# Refining a nanobody against a RelE/ParE family toxin

The target was a type II toxin-antitoxin system RelE/ParE family toxin from Pseudomonadota.

Target sequence: MATLVISRVASADQADILQDIGQAAGANVAETYQDRFTQLFSILVVQPEIGAPRPELGRAVRLCLVQPYNVYYRFDRARDEVRILRILHGRRDITRGMMTP

Starting nanobody, numbered sequentially like the target: QVQLQESGGGLVQAGGSLRLSCAASGTTISTNNMGWYRQAPGKEREFVATISPRGVTFYADSVKGRFTISRDNAKNTVYLQMNSLKPEDTAVYYCAVLIVTRRASLYWGQGTQVTVSS

In silico complex, binder last:
Amino acid sequence: MATLVISRVASADQADILQDIGQAAGANVAETYQDRFTQLFSILVVQPEIGAPRPELGRAVRLCLVQPYNVYYRFDRARDEVRILRILHGRRDITRGMMTP
Amino acid sequence: QVQLQESGGGLVQAGGSLRLSCAASGTTISTNNMGWYRQAPGKEREFVATISPRGVTFYADSVKGRFTISRDNAKNTVYLQMNSLKPEDTAVYYCAVLIVTRRASLYWGQGTQVTVSS
């Protein structure tokens, strides 16, 4: 069972996303997305390798979807640690530099 | 302190049904993400189903359409209704609660054995 850590940058990503959703579609919709992110985290603690590998974005970087958002994380098997790196809208241009802590 | 007690496991023939229960104490299930997970012999523990505080559910593809997660907030109890059981559903089933602070941690029950005979 892995330890899951939400990076400071990913926490900020999530907060910005939830604020934008709340303004555009209302608080209830934003809360539903918050639930979906949290449900993904519960899955990753148990099955950290379920996300698609994205080696072009960095070593051990993987991707899961909470549409339309991409959840980027790294799994360190030696430390048994999942680190949520970024939560970004799927239409953004993504670069390797965006995956650094 | 958080305690989760699973019950309702047993031996059942393929095609049959079982209902698992998870009674919680030391936490309130209505404000936490709750889930069911399972571990077959020689395999890693895997996700089965989750239910959020707002009642949003999500299922593993292998059980979708056959299993239903639900809860009774008054009894502080989470359920897993398992229908159309298959031998590959044989596992120890665990209830868990996700507690999110700066880190996310699962707190586990003791598990209940489900055995599906062909």

All structures and outcomes here were computed, and none was confirmed by experiment.

## CDR2 and the target helix

The first mutant carried F58Y in the binder's CDR2 loop, and its predicted binding was about the same as that of the starting design. Phe58 lay against the target's Ile43, as did Tyr58, whose added hydroxyl found no evident partner. Elsewhere, binder Asn33 gained contact with target Gln39, and the backbone of binder Arg54 formed a hydrogen bond to target Asp35, without net benefit. The starting design remained the reference, the best design so far.

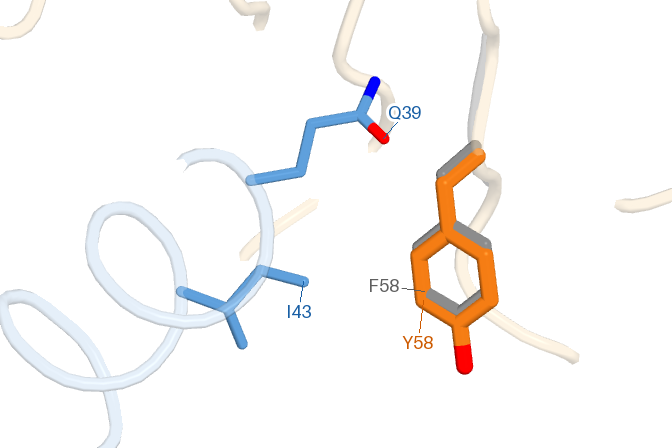
F58Y beside target Gln39 and Ile43, with the old side chain in gray, the new one in orange and target residues in blue. Each close-up shows one of several predicted models, with close polar atoms joined by dashes; the text counts only contacts that most of the models share.

The swap R54F, also in CDR2, made a poorer predicted binder. Arg54 had rested on the target's Glu31 and Asp35, with a hydrogen bond to the Glu31 backbone and a salt bridge to Asp35. Phenylalanine kept the packing but lost these polar bonds, which probably left it ill suited to this acidic stretch of helix.

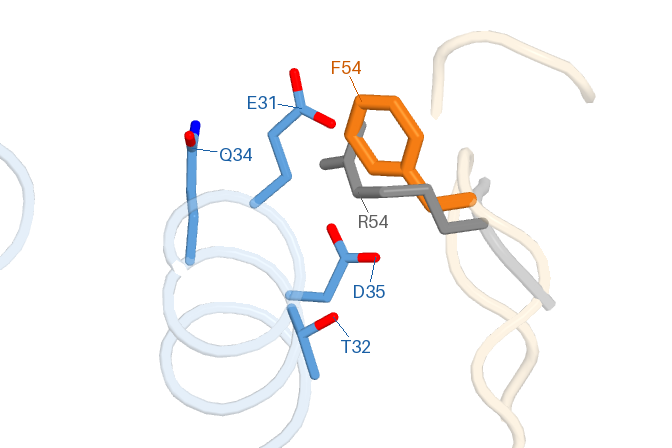
R54F with target Glu31, Thr32, Gln34 and Asp35.

With R54T, the mutant came out level with the reference in the prediction and was not kept. Thr54 also gave up arginine's polar bonds while staying against target Glu31 and Asp35, but it hydrogen-bonded to Asp35 through its side chain and backbone. This suggested that a positive charge was dispensable here if other polar bonds replaced it.

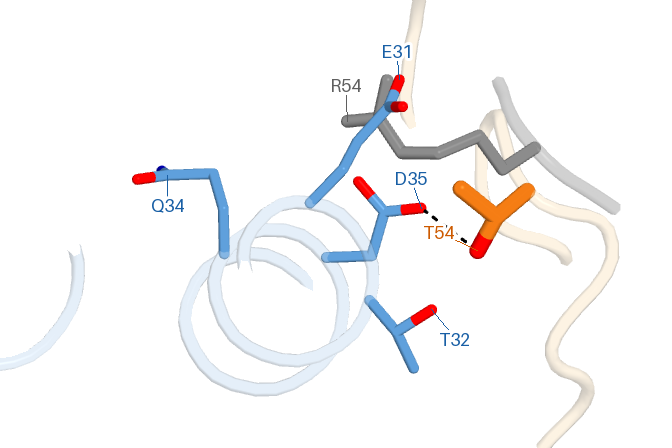
R54T alongside target Glu31, Thr32, Gln34 and Asp35.

Farther along CDR2, the predicted effect of T57D was neutral, and the reference stood. Both threonine and aspartate only grazed the target's Gln39, so the new charge apparently had little to act on.

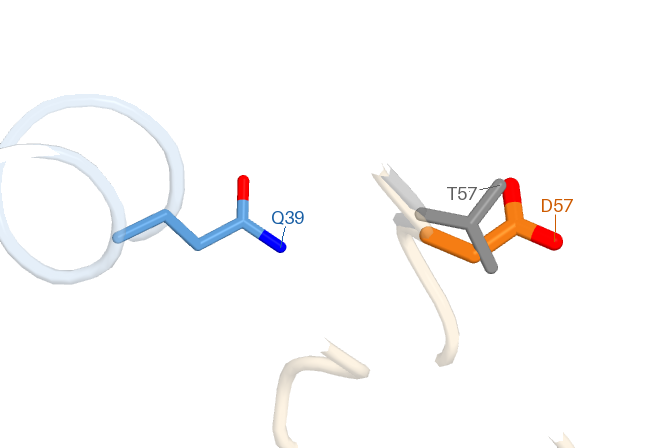
T57D near target Gln39.

## CDR3 and CDR2 across the helix and strands

The next mutant combined F58L in CDR2 with L98F in CDR3, and it outperformed the reference in silico. Leu98 had touched the target's Thr38 and Ser42. Phe98 kept those contacts and reached Phe41 and Val45 as well, while Leu58 sat against target Gln39 instead of Ile43. Binder Arg54 gained a backbone hydrogen bond to target Asp35, and binder Asn33 lost contact with target Thr38.

The larger ring plausibly helped by covering more hydrophobic surface on the helix, but neither swap was tested alone. Both were carried into the new reference.

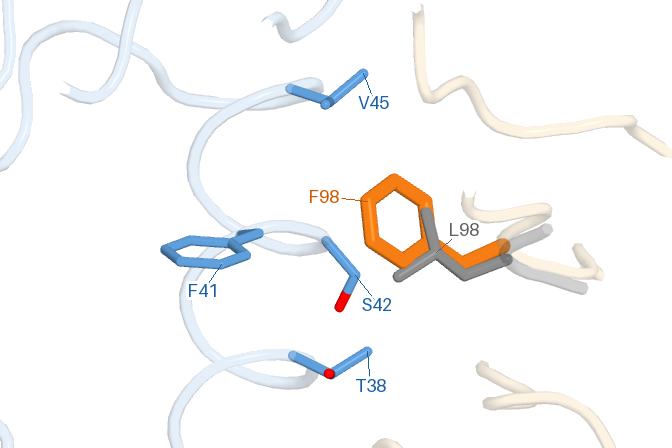
L98F with target Thr38, Phe41, Ser42 and Val45.

Pairing S52N with L58H in CDR2 made predicted binding far weaker. Ser52 had nestled against the target's Asp35 and hydrogen-bonded to it, whereas Asn52 scarcely reached it. The backbone bond from binder Arg54 to Asp35 also disappeared. His58 retained leucine's contact with target Gln39, so the contacts pointed toward position 52, though the histidine could have contributed.

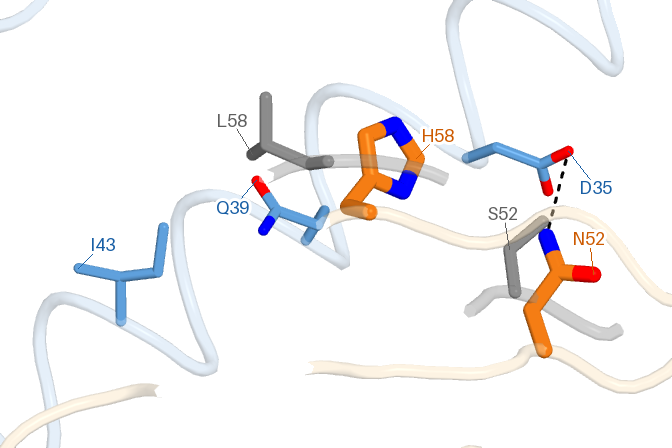
S52N and L58H beside target Asp35, Gln39 and Ile43.

In CDR3, R103K performed on a par with the reference in silico and was not adopted. In the reference, Arg103 lay on the target's Val5 and formed a salt bridge with its Glu81, both in strands. Lysine preserved these interactions. It also avoided arginine's close approach to the positively charged target Arg79, to no apparent advantage.

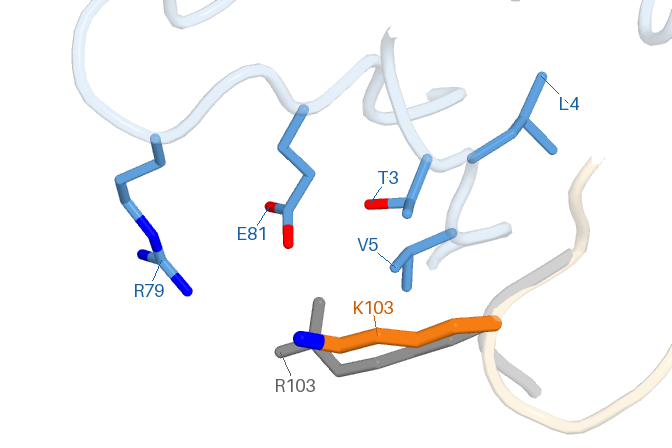
R103K among target Thr3, Leu4, Val5, Arg79 and Glu81.

The CDR3 swaps F98G and A104G together came out far behind in the prediction. Phe98 had covered target Thr38, Phe41, Ser42 and Val45, while Ala104 had touched target Leu4 and shared a backbone hydrogen bond with it. The mutant could not be placed reliably on the target, so its contacts were unknown. Glycine removes side-chain packing and makes a loop more flexible, and either effect, at either position, might have been responsible.

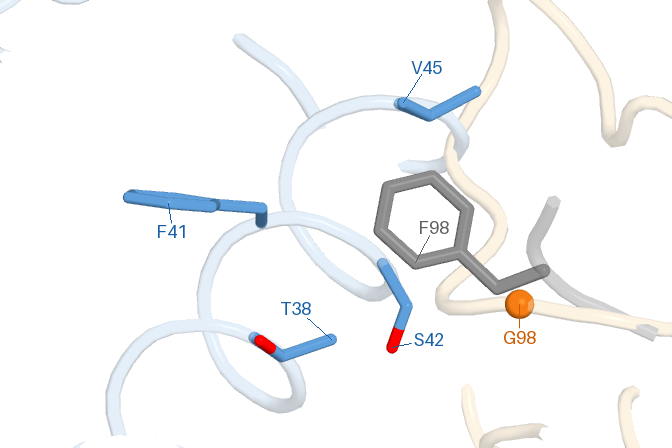
F98G laid onto the reference's pose, with target Thr38, Phe41, Ser42 and Val45.

Back in CDR2, S52R had a strongly negative predicted effect. Serine's small hydroxyl had bonded to target Asp35, but the arginine mutant yielded no trustworthy binding arrangement. Charge alone would have favored arginine beside an aspartate, so lack of room was the likelier explanation.

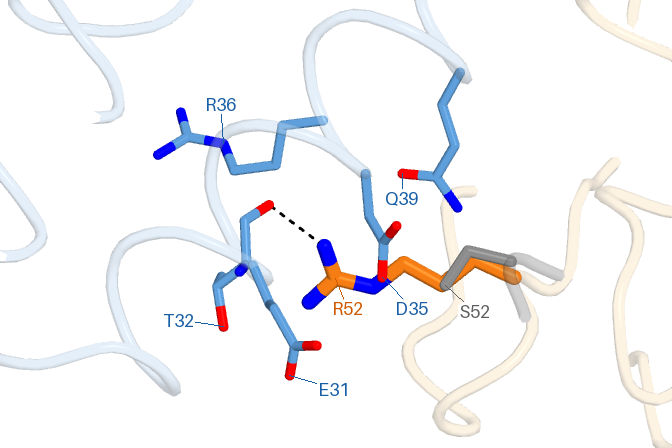
S52R with target Glu31, Thr32, Asp35, Arg36 and Gln39.

The mutant with the neighboring CDR2 swaps P53W and R54Y was a much poorer predicted binder. Pro53 had only brushed target Asp35, whereas Trp53 hydrogen-bonded to it. Tyr54 kept the packing on target Glu31 and Asp35 and the backbone bond to Asp35. It bonded to the Glu31 side chain instead of its backbone, and lost the salt bridge. Binder Asn33 regained contact with target Thr38.

These contacts did not explain so large a drop. Losing proline's rigidity may have mattered, as may placing an aromatic ring at position 54 again.

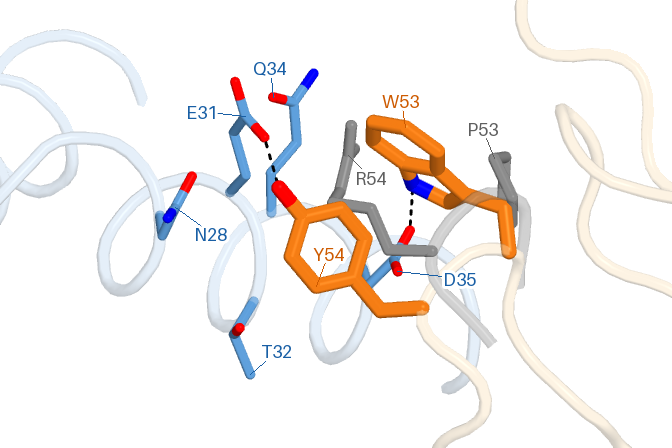
P53W and R54Y near target Asn28, Glu31, Thr32, Gln34 and Asp35.

S52M underperformed in silico by a wide margin, leaving the reference unchanged. Methionine lacks the hydroxyl with which Ser52 held target Asp35, and no dependable model of the complex emerged. Long side chains, charged or neutral, had now both fared badly, consistent with a tight site.

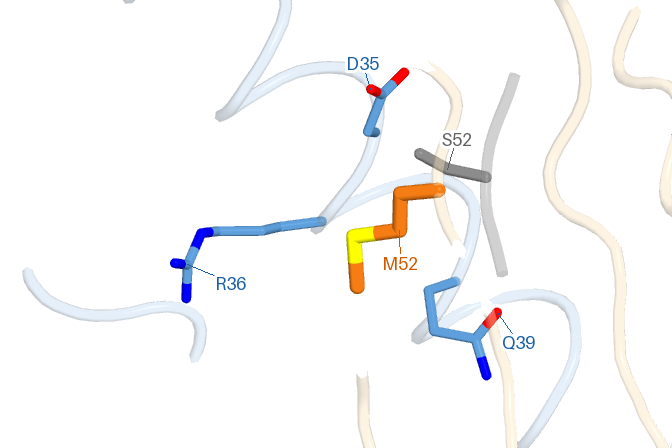
S52M beside target Asp35, Arg36 and Gln39.

## CDR1 and CDR2 around the target's Gln39

In CDR1, N33V came out ahead in the prediction and became the reference. Asn33 had been hydrogen-bonded to target Ser42 in the preceding reference, and Val33 instead settled against target Thr38 and Gln39. Binder Ser52 and Val56 also gained packing against Gln39, and binder Arg103 formed a hydrogen bond to target Thr3. Meanwhile, binder Leu58 and Ala104 stopped packing against target Gln39 and Leu4, respectively. A compact, branched side chain seemed to fit the helix well enough to outweigh the lost hydrogen bond.

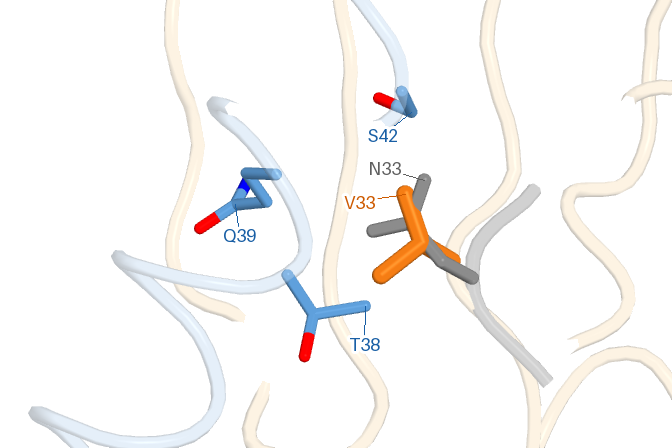
N33V with target Thr38, Gln39 and Ser42.

T50G, in CDR2, left predicted binding essentially unchanged and was not carried forward. Thr50 had hydrogen-bonded to target Gln39, which Gly50 hardly contacted, and binder Val56 lost its packing there too. The bond apparently contributed little, perhaps because polar groups must give up bonds to water in order to pair.

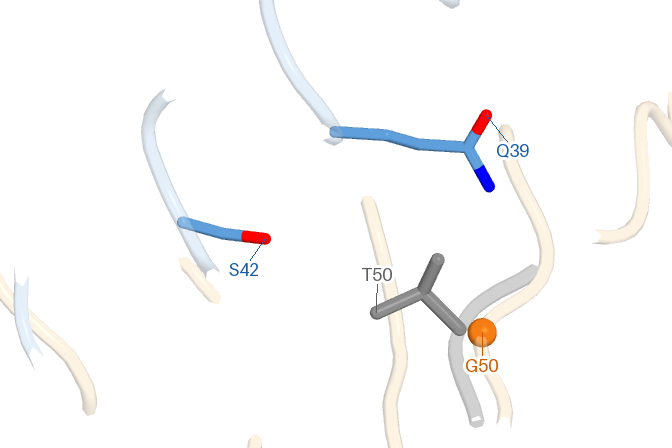
T50G near target Gln39 and Ser42.

With S52D, predicted binding was much weaker. Asp52 still lay against target Asp35 and Gln39, but it replaced serine's hydrogen bond with a negative charge close to Asp35. Binder Arg54 lost its backbone bond to Asp35, and binder Val56 its packing against Gln39. A new salt bridge from Arg54 to target Glu31 and renewed packing of binder Ala104 against target Leu4 did not compensate. Repulsion between the aspartates was a likely cause, together with the loss of the small hydroxyl that every replacement at this position lacked.

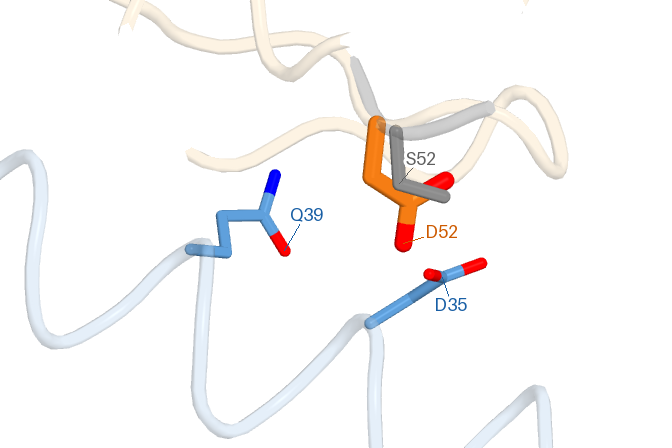
S52D beside target Asp35 and Gln39.

## CDR3 and the target's N-terminal strand

Together, V56S in CDR2 and R103E in CDR3 had a negative predicted effect. Ser56 kept the backbone hydrogen bond to target Gln39 but lost valine's packing. Arg103 had hydrogen-bonded to target Thr3, rested on Val5 and paired with Glu81, whereas Glu103 merely skimmed target Leu4 and Val5. Binder Arg54 again gained a salt bridge to target Glu31, and binder Ala104 packed against Leu4. The charge reversal plausibly loosened the hold on the strands, but its share could not be separated from that of V56S, and neither swap was kept.

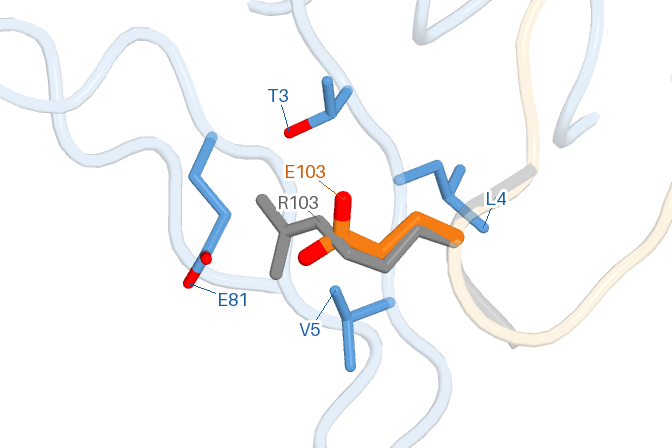
R103E with target Thr3, Leu4, Val5 and Glu81.

The CDR3 swap A104S gave a better predicted binder and was retained. Alanine and serine made the same backbone-to-backbone hydrogen bond with target Leu4, and no new contact appeared, so the contacts did not account for the gain.

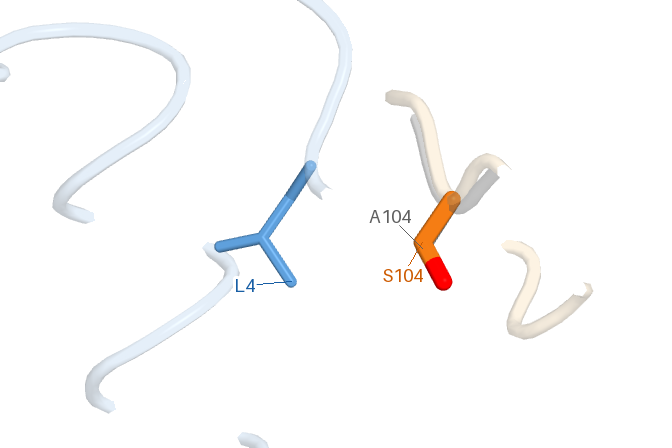
A104S beside target Leu4.

## The interface as a whole

The best design overall carried N33V, F58L, L98F and A104S. It came out far ahead of the starting nanobody in the prediction, and its interface was modelled with confidence.

Final sequence: QVQLQESGGGLVQAGGSLRLSCAASGTTISTNVMGWYRQAPGKEREFVATISPRGVTLYADSVKGRFTISRDNAKNTVYLQMNSLKPEDTAVYYCAVFIVTRRSSLYWGQGTQVTVSS

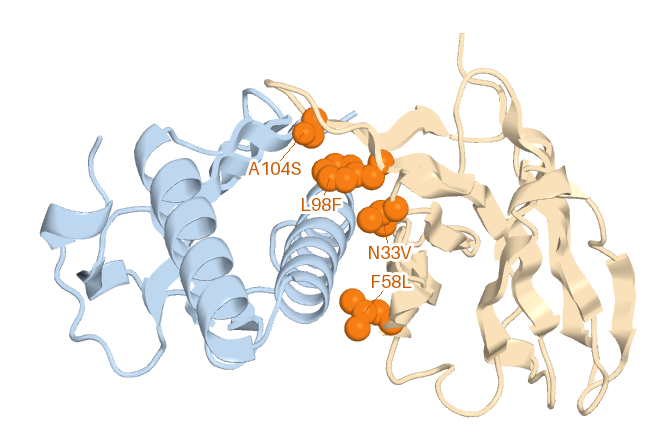
The final complex, with the target in pale blue, the binder in pale orange and the side chains that differ from the start as orange spheres.

At the acidic end of the target helix, the predictions favored a small hydrogen-bond donor, serine, at binder position 52, facing target Asp35. Position 54 suited a polar partner for the same aspartate, either arginine or threonine. Along the middle of the helix, they favored nonpolar packing from binder Val33 and Phe98, the latter introduced only alongside Leu58. The binder's Tyr37, Arg45, Phe47, Leu106 and Trp108 covered the target from Ser42 to Gln47, but were never varied.

At the strands, the favored binder offered arginine or lysine at position 103 to target Glu81, and had serine at 104, its backbone paired with target Leu4. Binder positions 50, 57 and 58 tolerated the single swaps tried.

The predictions argued against long or acidic side chains at binder position 52 and aromatic rings at 54. On the less certain evidence of paired swaps, they also discouraged asparagine at 52, tryptophan at 53, glycines at 98 and 104, and a negative charge at 103.